Biochemist: The target is probable cutinase 5 from Aspergillus terreus: NPIPAPELEARQIINANDLENGVCKPVVLIFARGSTELGNMGAIAGMPTCNALKLALGSQNVACQGVGGAYTASLIPNFLPANTNQASIREATGVFEMAHTRCPNSQIVAGGYSQGSAVMDNTIQDLPDVIKNKVKGVVLFGFTRNLQDLGRIPNYPKEQTKVICAVGDLVCVGTLIITPAHLTYTLNAPEAAQFLASMVSV

The starting minibinder is: TSMDFGLSLGFDKFTKEEQKIFLAAMAKEMIKELKTEEFSLKELKDILKNFKKFAKEFAKLSPELAEKYLKEAKEVIKKLAKEQGEDIDVD

Here is the predicted structure of the unmutated complex.
Amino acid sequence: NPIPAPELEARQIINANDLENGVCKPVVLIFARGSTELGNMGAIAGMPTCNALKLALGSQNVACQGVGGAYTASLIPNFLPANTNQASIREATGVFEMAHTRCPNSQIVAGGYSQGSAVMDNTIQDLPDVIKNKVKGVVLFGFTRNLQDLGRIPNYPKEQTKVICAVGDLVCVGTLIITPAHLTYTLNAPEAAQFLASMVSV
Amino acid sequence: TSMDFGLSLGFDKFTKEEQKIFLAAMAKEMIKELKTEEFSLKELKDILKNFKKFAKEFAKLSPELAEKYLKEAKEVIKKLAKEQGEDIDVD
Repeated sequence: NPIPAPELEARQIINANDLENGVCKPVVLIFARGSTELGNMGAIAGMPTCNALKLALGSQNVACQGVGGAYTASLIPNFLPANTNQASIREATGVFEMAHTRCPNSQIVAGGYSQGSAVMDNTIQDLPDVIKNKVKGVVLFGFTRNLQDLGRIPNYPKEQTKVICAVGDLVCVGTLIITPAHLTYTLNAPEAAQFLASMVSV
Repeated sequence: TSMDFGLSLGFDKFTKEEQKIFLAAMAKEMIKELKTEEFSLKELKDILKNFKKFAKEFAKLSPELAEKYLKEAKEVIKKLAKEQGEDIDVD
């Protein structure tokens, strides 16, 4: 059955597949969505950050790719020691590898929201240096490992990392409690994009 | 300052009842995931530990709902662990 045009348009506001589709641009954004979000970018922070980055740098300079596949964005993995599961970390690693191999001259920027912030934290800290050195900036919304990892990603430059935690978002102070503040990060997409744009050259 | 404007507005909009609704929906979905996804024995033990912490905080808003969902999580985790050969102490 053909997919109706309105449903296809809705899927495009929560998915970004540029790397999977072979599209290389000077800057590639890789984003991991929050638990329970649909698509591979999500609507709260991922797609808004992609769109804001394109406005900041020009759409011809930015490709966006969500972490999908084995990262299902289930809630329970937040209760594991890494605040996500190994399948999600492996999936995200594969996306960074894809950027590295398919777009070898691209600068990489990354972001994660909620569980996606833990996915990016766990993934980026362990990337091989040949890939890690291409990651020029990372933004973490509602950073679920903010307390454990002291506001940064281990083994990755703190000055290339921006943590955005809303007032009242209790996950940022080491709890497992979701408050409504945790759902407000669309408002911070321009701020995140300005940071990421400042870390790259186009 | 202008950087704090959106943060200040966020915490004023939410009531104790809205918090209860969010936490109950989260607990219900997590229990569904426990029933439908696969976990190792070590993962089940880690999940149980953190579900207890979640329930302790949830109880500050609703002791009744926290007890309900913790009991449900314990029952599911105990069953899953037993299916893997261990009769774990969920209490």

Structural biologist: All structures and outcomes here are computed predictions, plausible but unconfirmed by measurement.

Biochemist: The first round combines p.Phe14Trp and p.Glu33Asp. Binder loop residue Phe14 touches target Pro180; Glu33, in helix 2, contacts target Ser74 and hydrogen-bonds to the Leu75 and Ile76 backbone. Would the complex be more or less stable?

Structural biologist: About equally stable in prediction, so the start remains the current lead. Trp14 adds target Thr179 and Leu183, and Asp33 keeps the hydrogen bonds. The binder shifts and loses contacts elsewhere, perhaps cancelling any gain.

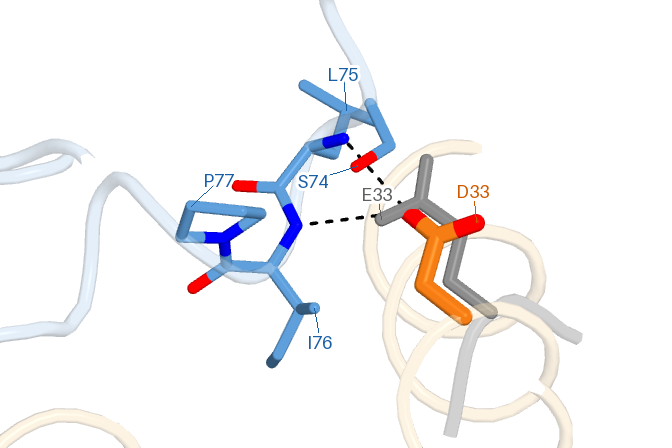
Binder p.Glu33Asp beside target Ser74 to Pro77, with the old side chain gray, the new orange and the target blue. Throughout, dashed lines are the polar contacts of just the one model drawn; the discussion ignores those that don't recur across predictions.

Biochemist: Next come p.Phe54Tyr and p.Glu57Gln in helix 3. Both original residues touch target Ile177, and Phe54 also meets target Phe79. Which binds more tightly, variant or current lead?

Structural biologist: The current lead, by a wide predicted margin. Those contacts persist and Tyr54 adds target Leu176, but the binder shifts. A hydroxyl may suit this greasy patch poorly, though the lost charge could also matter.

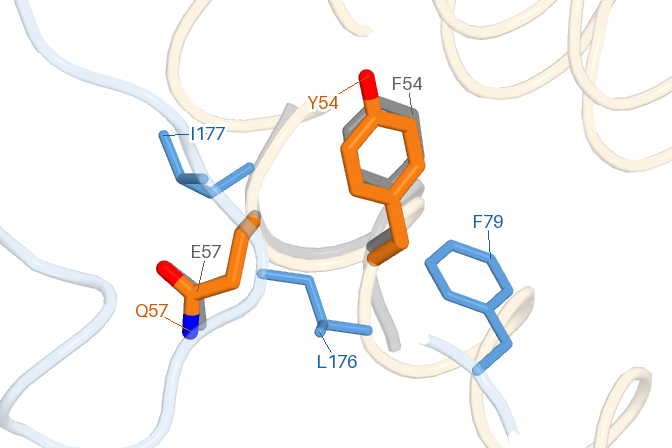
Binder p.Phe54Tyr and p.Glu57Gln beside target Phe79, Leu176 and Ile177.

Biochemist: Do p.Asn50Arg and p.Glu86Asp make a better or worse binder? Asn50, in helix 3, hydrogen-bonds to target Phe79's backbone and touches target Leu176; loop residue Glu86 has no steady contact.

Structural biologist: A worse one, as modelled. Arg50 still touches both residues but loses the hydrogen bond, a plausible cause, though not isolated. Asp86 stays unengaged.

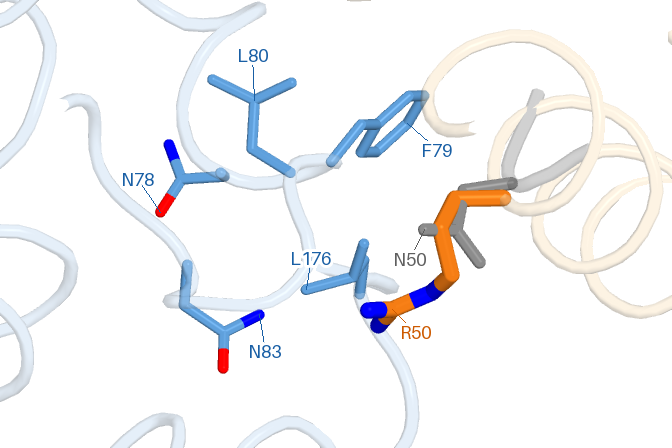
Binder p.Asn50Arg near target Phe79, Leu80 and Leu176.

Biochemist: With p.Phe11Ile, replacing a loop residue that grazes target Val167, is binding any worse, or any better?

Structural biologist: Slightly better in prediction, and this becomes the current lead. Ile11 only brushes target Pro180, but the binder shifts and its Gln19 hydrogen-bonds to target Ile178's backbone. The benefit may therefore be indirect.

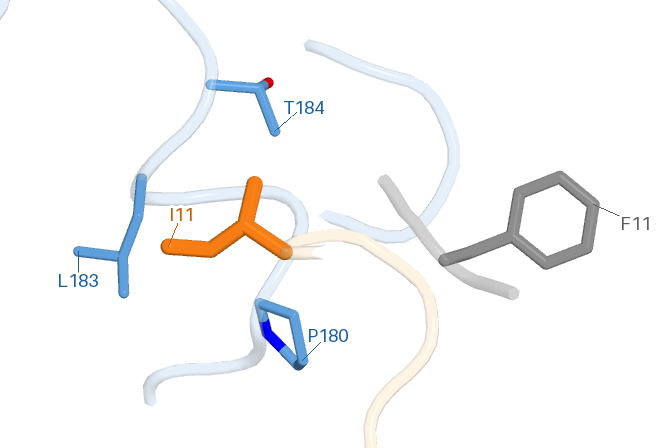
Binder p.Phe11Ile, superposed, near target Pro180, Leu183 and Thr184.

Biochemist: Suppose p.Ile11Phe reverses that replacement near target Pro180, while p.Glu33Tyr replaces the glutamate bonded to target Leu75 and Ile76. Is the complex more or less stable?

Structural biologist: Far less stable by prediction, with no reliable placement of the binder. Position 11 made only a slight difference alone, so I suspect the loss of the carboxylate, a good acceptor for backbone NH groups.

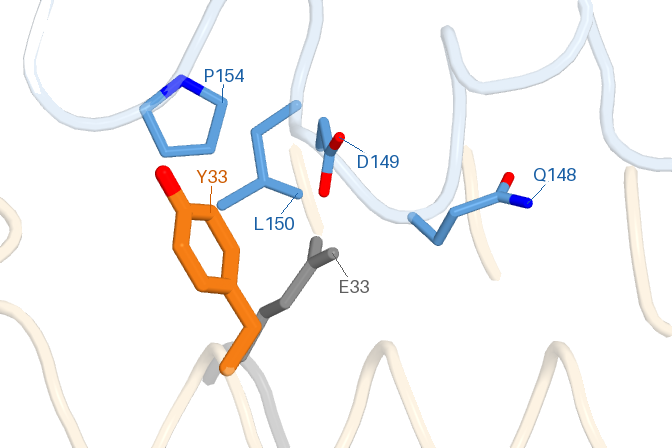
Binder p.Glu33Tyr, superposed, with target Gln148, Asp149, Leu150 and Pro154.

Biochemist: Now p.Met30Ala accompanies p.Glu33Asp. Met30, in helix 2, lies against target Leu75, Ile76 and Phe79, beside Glu33's backbone bonds. Which version binds more tightly?

Structural biologist: Neither; the predictions look equivalent, and the current lead stays. Ala30 retains only target Phe79, while Asp33 preserves the hydrogen bonds. Methionine's bulk seems dispensable.

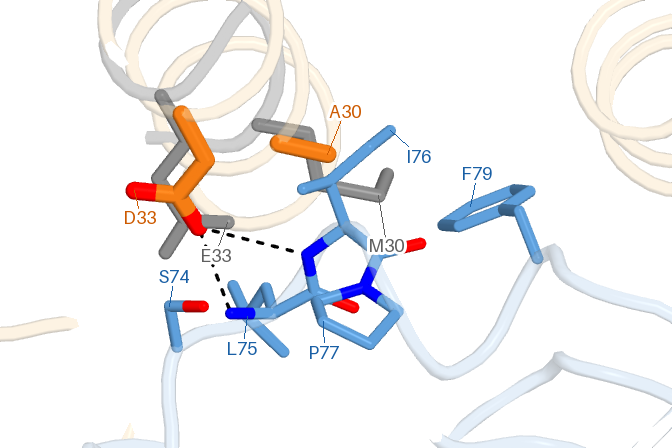
Binder p.Met30Ala and p.Glu33Asp beside target Leu75, Ile76 and Phe79.

Biochemist: In helix 2, p.Glu29Trp and p.Leu34Phe replace residues touching target Leu75 and Ile76, respectively. Better binder or worse?

Structural biologist: Far worse, the prediction says. No dependable arrangement emerges, so contacts cannot explain it. Either larger ring might crowd this target loop and helix.

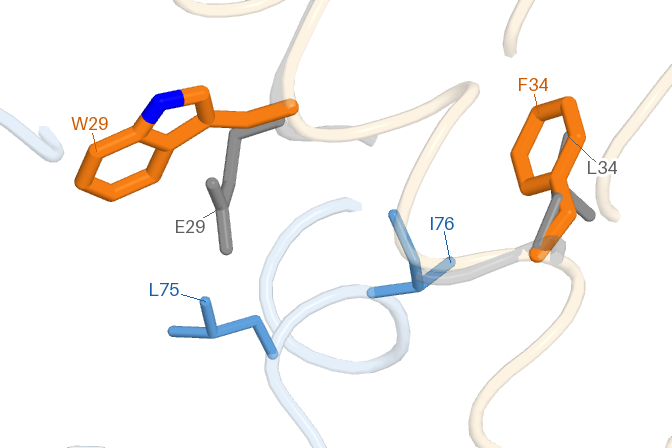
Binder p.Glu29Trp and p.Leu34Phe, superposed, with target Leu75 and Ile76.

Biochemist: That helix next takes p.Leu23Tyr and p.Met26Val. Leu23 skims target Ile177 and Ile178, and Met26 rests against the latter. Does binding fall, hold or rise?

Structural biologist: Predicted binding falls. Tyr23 remains marginal, Val26 only grazes target Leu75, and binder Gln19 loses its hydrogen bond. Valine may be too short to reach target Ile178, though either replacement could be responsible.

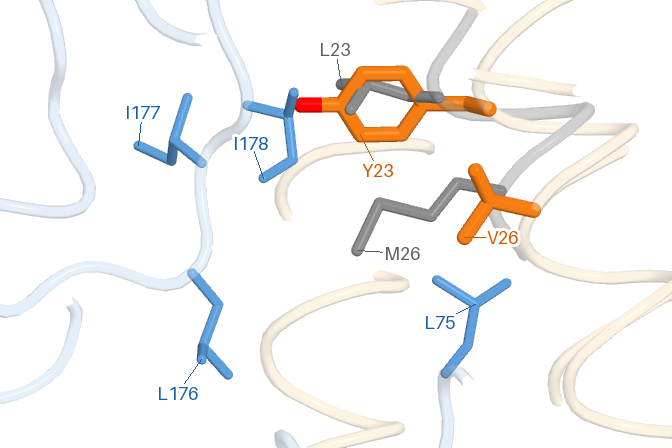
Binder p.Leu23Tyr and p.Met26Val near target Leu75, Ile177 and Ile178.

Biochemist: This round pairs p.Phe14Trp with p.Met30Ala. Phe14 touches target Pro180, and Met30 meets target Leu75, Ile76 and Phe79. Would stability rise or fall?

Structural biologist: It is predicted to rise, and both enter the current lead. Trp14 spreads across target Ile178, Thr179, Pro180 and Leu183, while Ala30 scarcely reaches its neighbours. The broader ring plausibly covers more nonpolar surface, but this round cannot apportion credit.

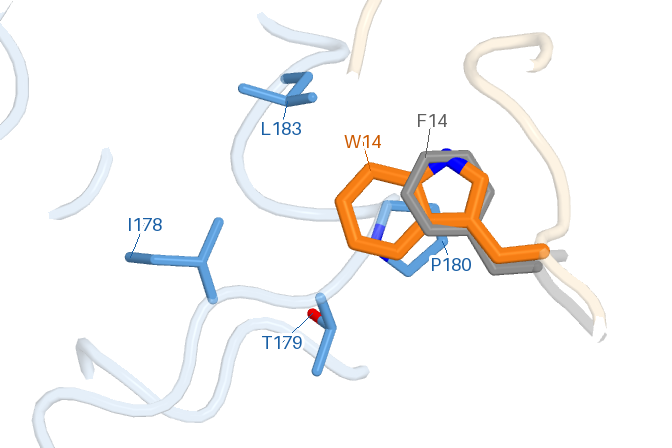
Binder p.Phe14Trp beside target Ile178, Thr179, Pro180 and Leu183.

Biochemist: Consider p.Lys13Phe with p.Asn50Ile. Loop residue Lys13 has no steady contact; Asn50 bonds to target Phe79's backbone. Does the variant or the current lead bind more tightly?

Structural biologist: The current lead, by far, as computed. The binder sits differently, with Phe13 unengaged and Ile50 touching target Phe79 without the hydrogen bond. Losing that bond may remove a positional anchor.

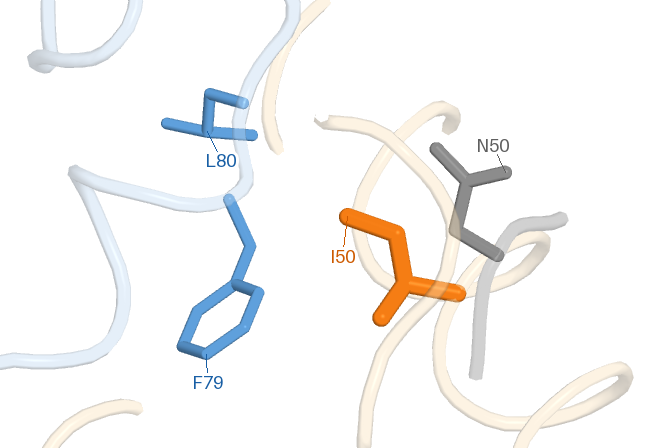
Binder p.Asn50Ile, superposed, near target Phe79 and Leu80.

Biochemist: Does p.Asn50Phe alone, replacing that same partner of target Phe79, give a better or worse binder?

Structural biologist: A far worse one in prediction, again differently placed. Phe50 touches target Phe79, but its ring cannot make the backbone bond. Nonpolar contact apparently cannot substitute for asparagine's amide.

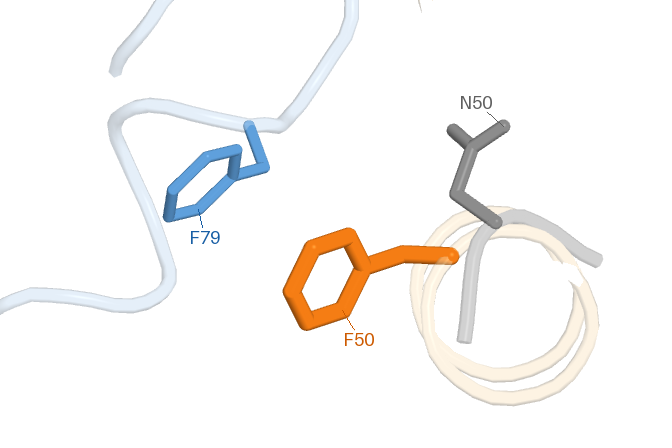
Binder p.Asn50Phe, superposed, beside target Phe79.

Biochemist: Helix 3 now receives p.Ile47Trp and p.Phe51Lys. Ile47 contacts target Ile76, Phe79 and Leu80, and binder Phe51 shares Phe79. Is binding weaker or stronger?

Structural biologist: Predicted binding is far weaker, without a trustworthy bound structure. Tryptophan may overfill the space, and lysine brings charge to a hydrophobic patch; either might be enough.

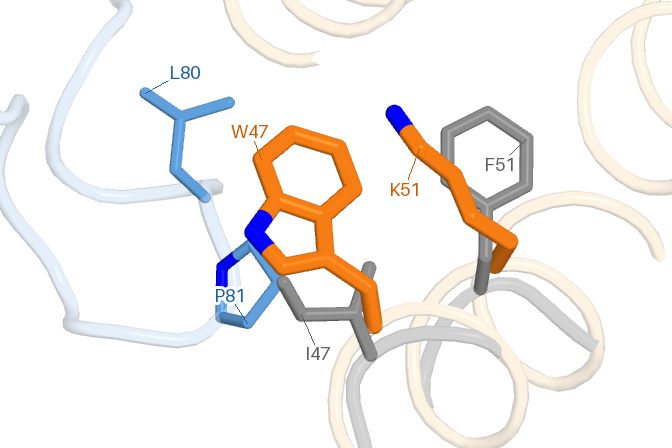
Binder p.Ile47Trp and p.Phe51Lys, superposed, with target Leu80 and Pro81.

Biochemist: How would p.Ser2His and p.Glu29Tyr affect the complex's stability? Ser2, in helix 1, brushes target Thr36 and Leu75, and Glu29 leans on that leucine.

Structural biologist: Modelled stability is about equal, so neither is kept. His2 engages target Thr36 and Leu38, while Tyr29 makes only glancing contact with target Leu75. Gains and losses may balance.

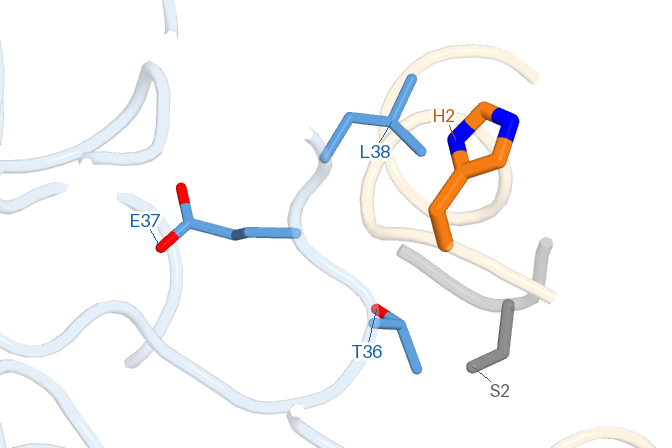
Binder p.Ser2His, superposed, near target Thr36, Glu37 and Leu38.

Biochemist: Take p.Glu33Met alone, where glutamate touches target Ser74 and bonds to the Leu75 and Ile76 backbone. Which version holds more tightly?

Structural biologist: The current lead, by a large predicted margin; the variant finds no convincing placement. Methionine is similar in length but lacks the carboxylate, suggesting that hydrogen bonding matters more here than filling space.

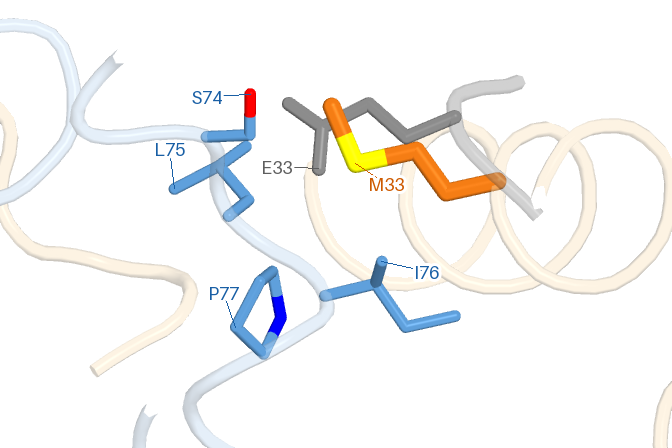
Binder p.Glu33Met with target Ser74 to Pro77.

Biochemist: With p.Ala30Met, methionine returns where alanine hardly reaches target Leu75, Ile76 and Phe79. Better or worse?

Structural biologist: Neither; predicted binding is comparable, and Ala30 stays. Met30 regains those contacts without evident benefit. That points to Trp14 as the source of their earlier joint gain, at least in this background.

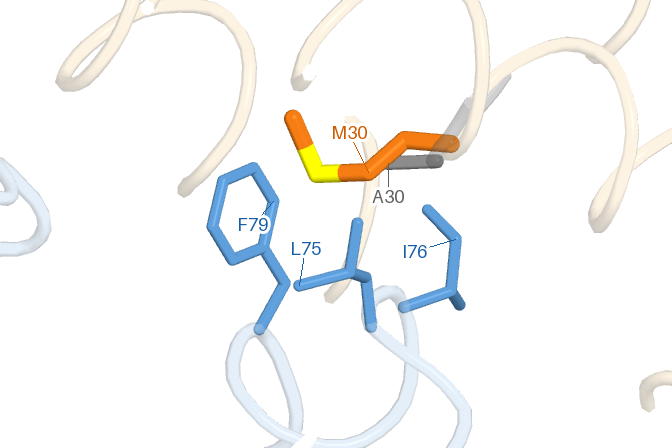
Binder p.Ala30Met beside target Leu75, Ile76 and Phe79.

Biochemist: And does p.Ala30Ile, replacing the same lightly engaged alanine, weaken or strengthen binding?

Structural biologist: It is expected to bind about the same, so the current lead stands. Ile30 meets target Leu75, Ile76 and Phe79, but binder Trp14 and Leu23 lose target Ile178, possibly an even trade.

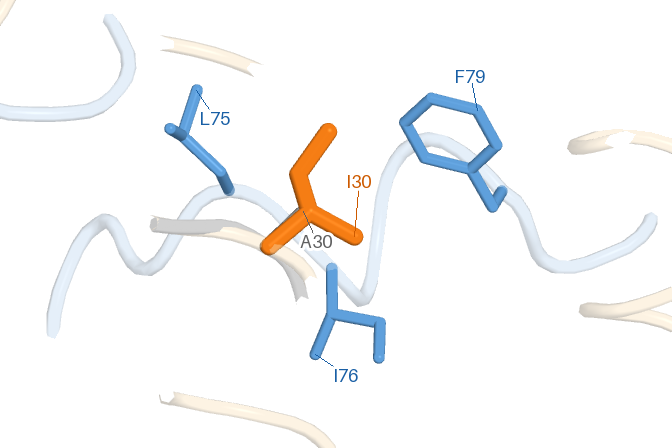
Binder p.Ala30Ile beside target Leu75, Ile76 and Phe79.

Biochemist: What about p.Ser2Val with p.Glu33Asp? Ser2 skims target Thr36 and Leu75, while Glu33 bonds to the target's Leu75 and Ile76 backbone. Is the complex more or less stable?

Structural biologist: Slightly more stable in prediction, and both are kept. Val2 remains peripheral, Asp33 retains the hydrogen bonds, and binder Met3's backbone gains one to target Thr36. Better seating of the binder's N-terminus may help, but neither replacement is isolated.

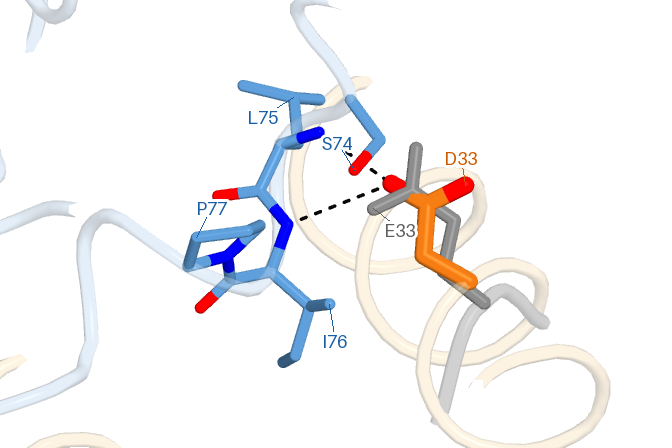
Binder p.Glu33Asp beside target Ser74 to Pro77.

Biochemist: Which design ranks best overall?

Structural biologist: The one carrying p.Ser2Val, p.Phe11Ile, p.Phe14Trp, p.Met30Ala and p.Glu33Asp, predicted to bind far better than the start: TVMDFGLSLGIDKWTKEEQKIFLAAMAKEAIKDLKTEEFSLKELKDILKNFKKFAKEFAKLSPELAEKYLKEAKEVIKKLAKEQGEDIDVD

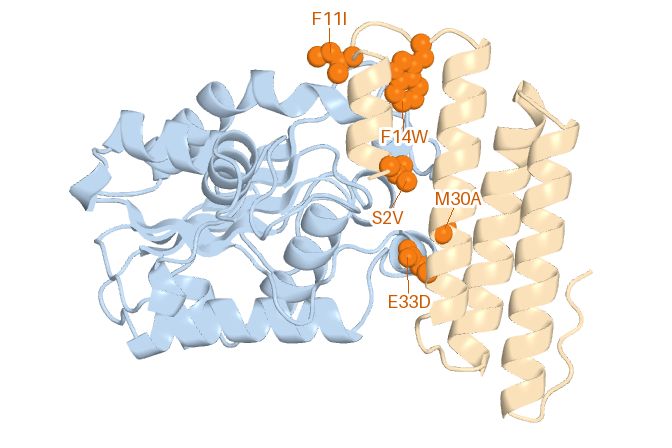
The whole final complex, target pale blue and binder pale orange, with side chains that differ from the start as orange spheres.

Biochemist: What does this target want from a binder?

Structural biologist: The predictions favor a hydrophobic face positioned by hydrogen bonds to the target's backbone. On the binder, that means aspartate or glutamate at 33 for target Leu75 and Ile76, and asparagine at 50 for target Phe79.

Binder Ile47, Phe51 and Phe54 gather around that phenylalanine, and binder Met26 reaches target Ile178. Isoleucine at 11 and tryptophan at 14 suit the target's patch around Pro180 and Leu183. Binder position 30 is permissive, accepting alanine, methionine or isoleucine.

The predictions disfavor trading the hydrogen bonds at 33 or 50 for nonpolar contact. On the less certain evidence of paired replacements, they also disfavor bigger rings at binder positions 29 and 34 together, Trp47 with Lys51, Tyr54 with Gln57, and Tyr23 with Val26.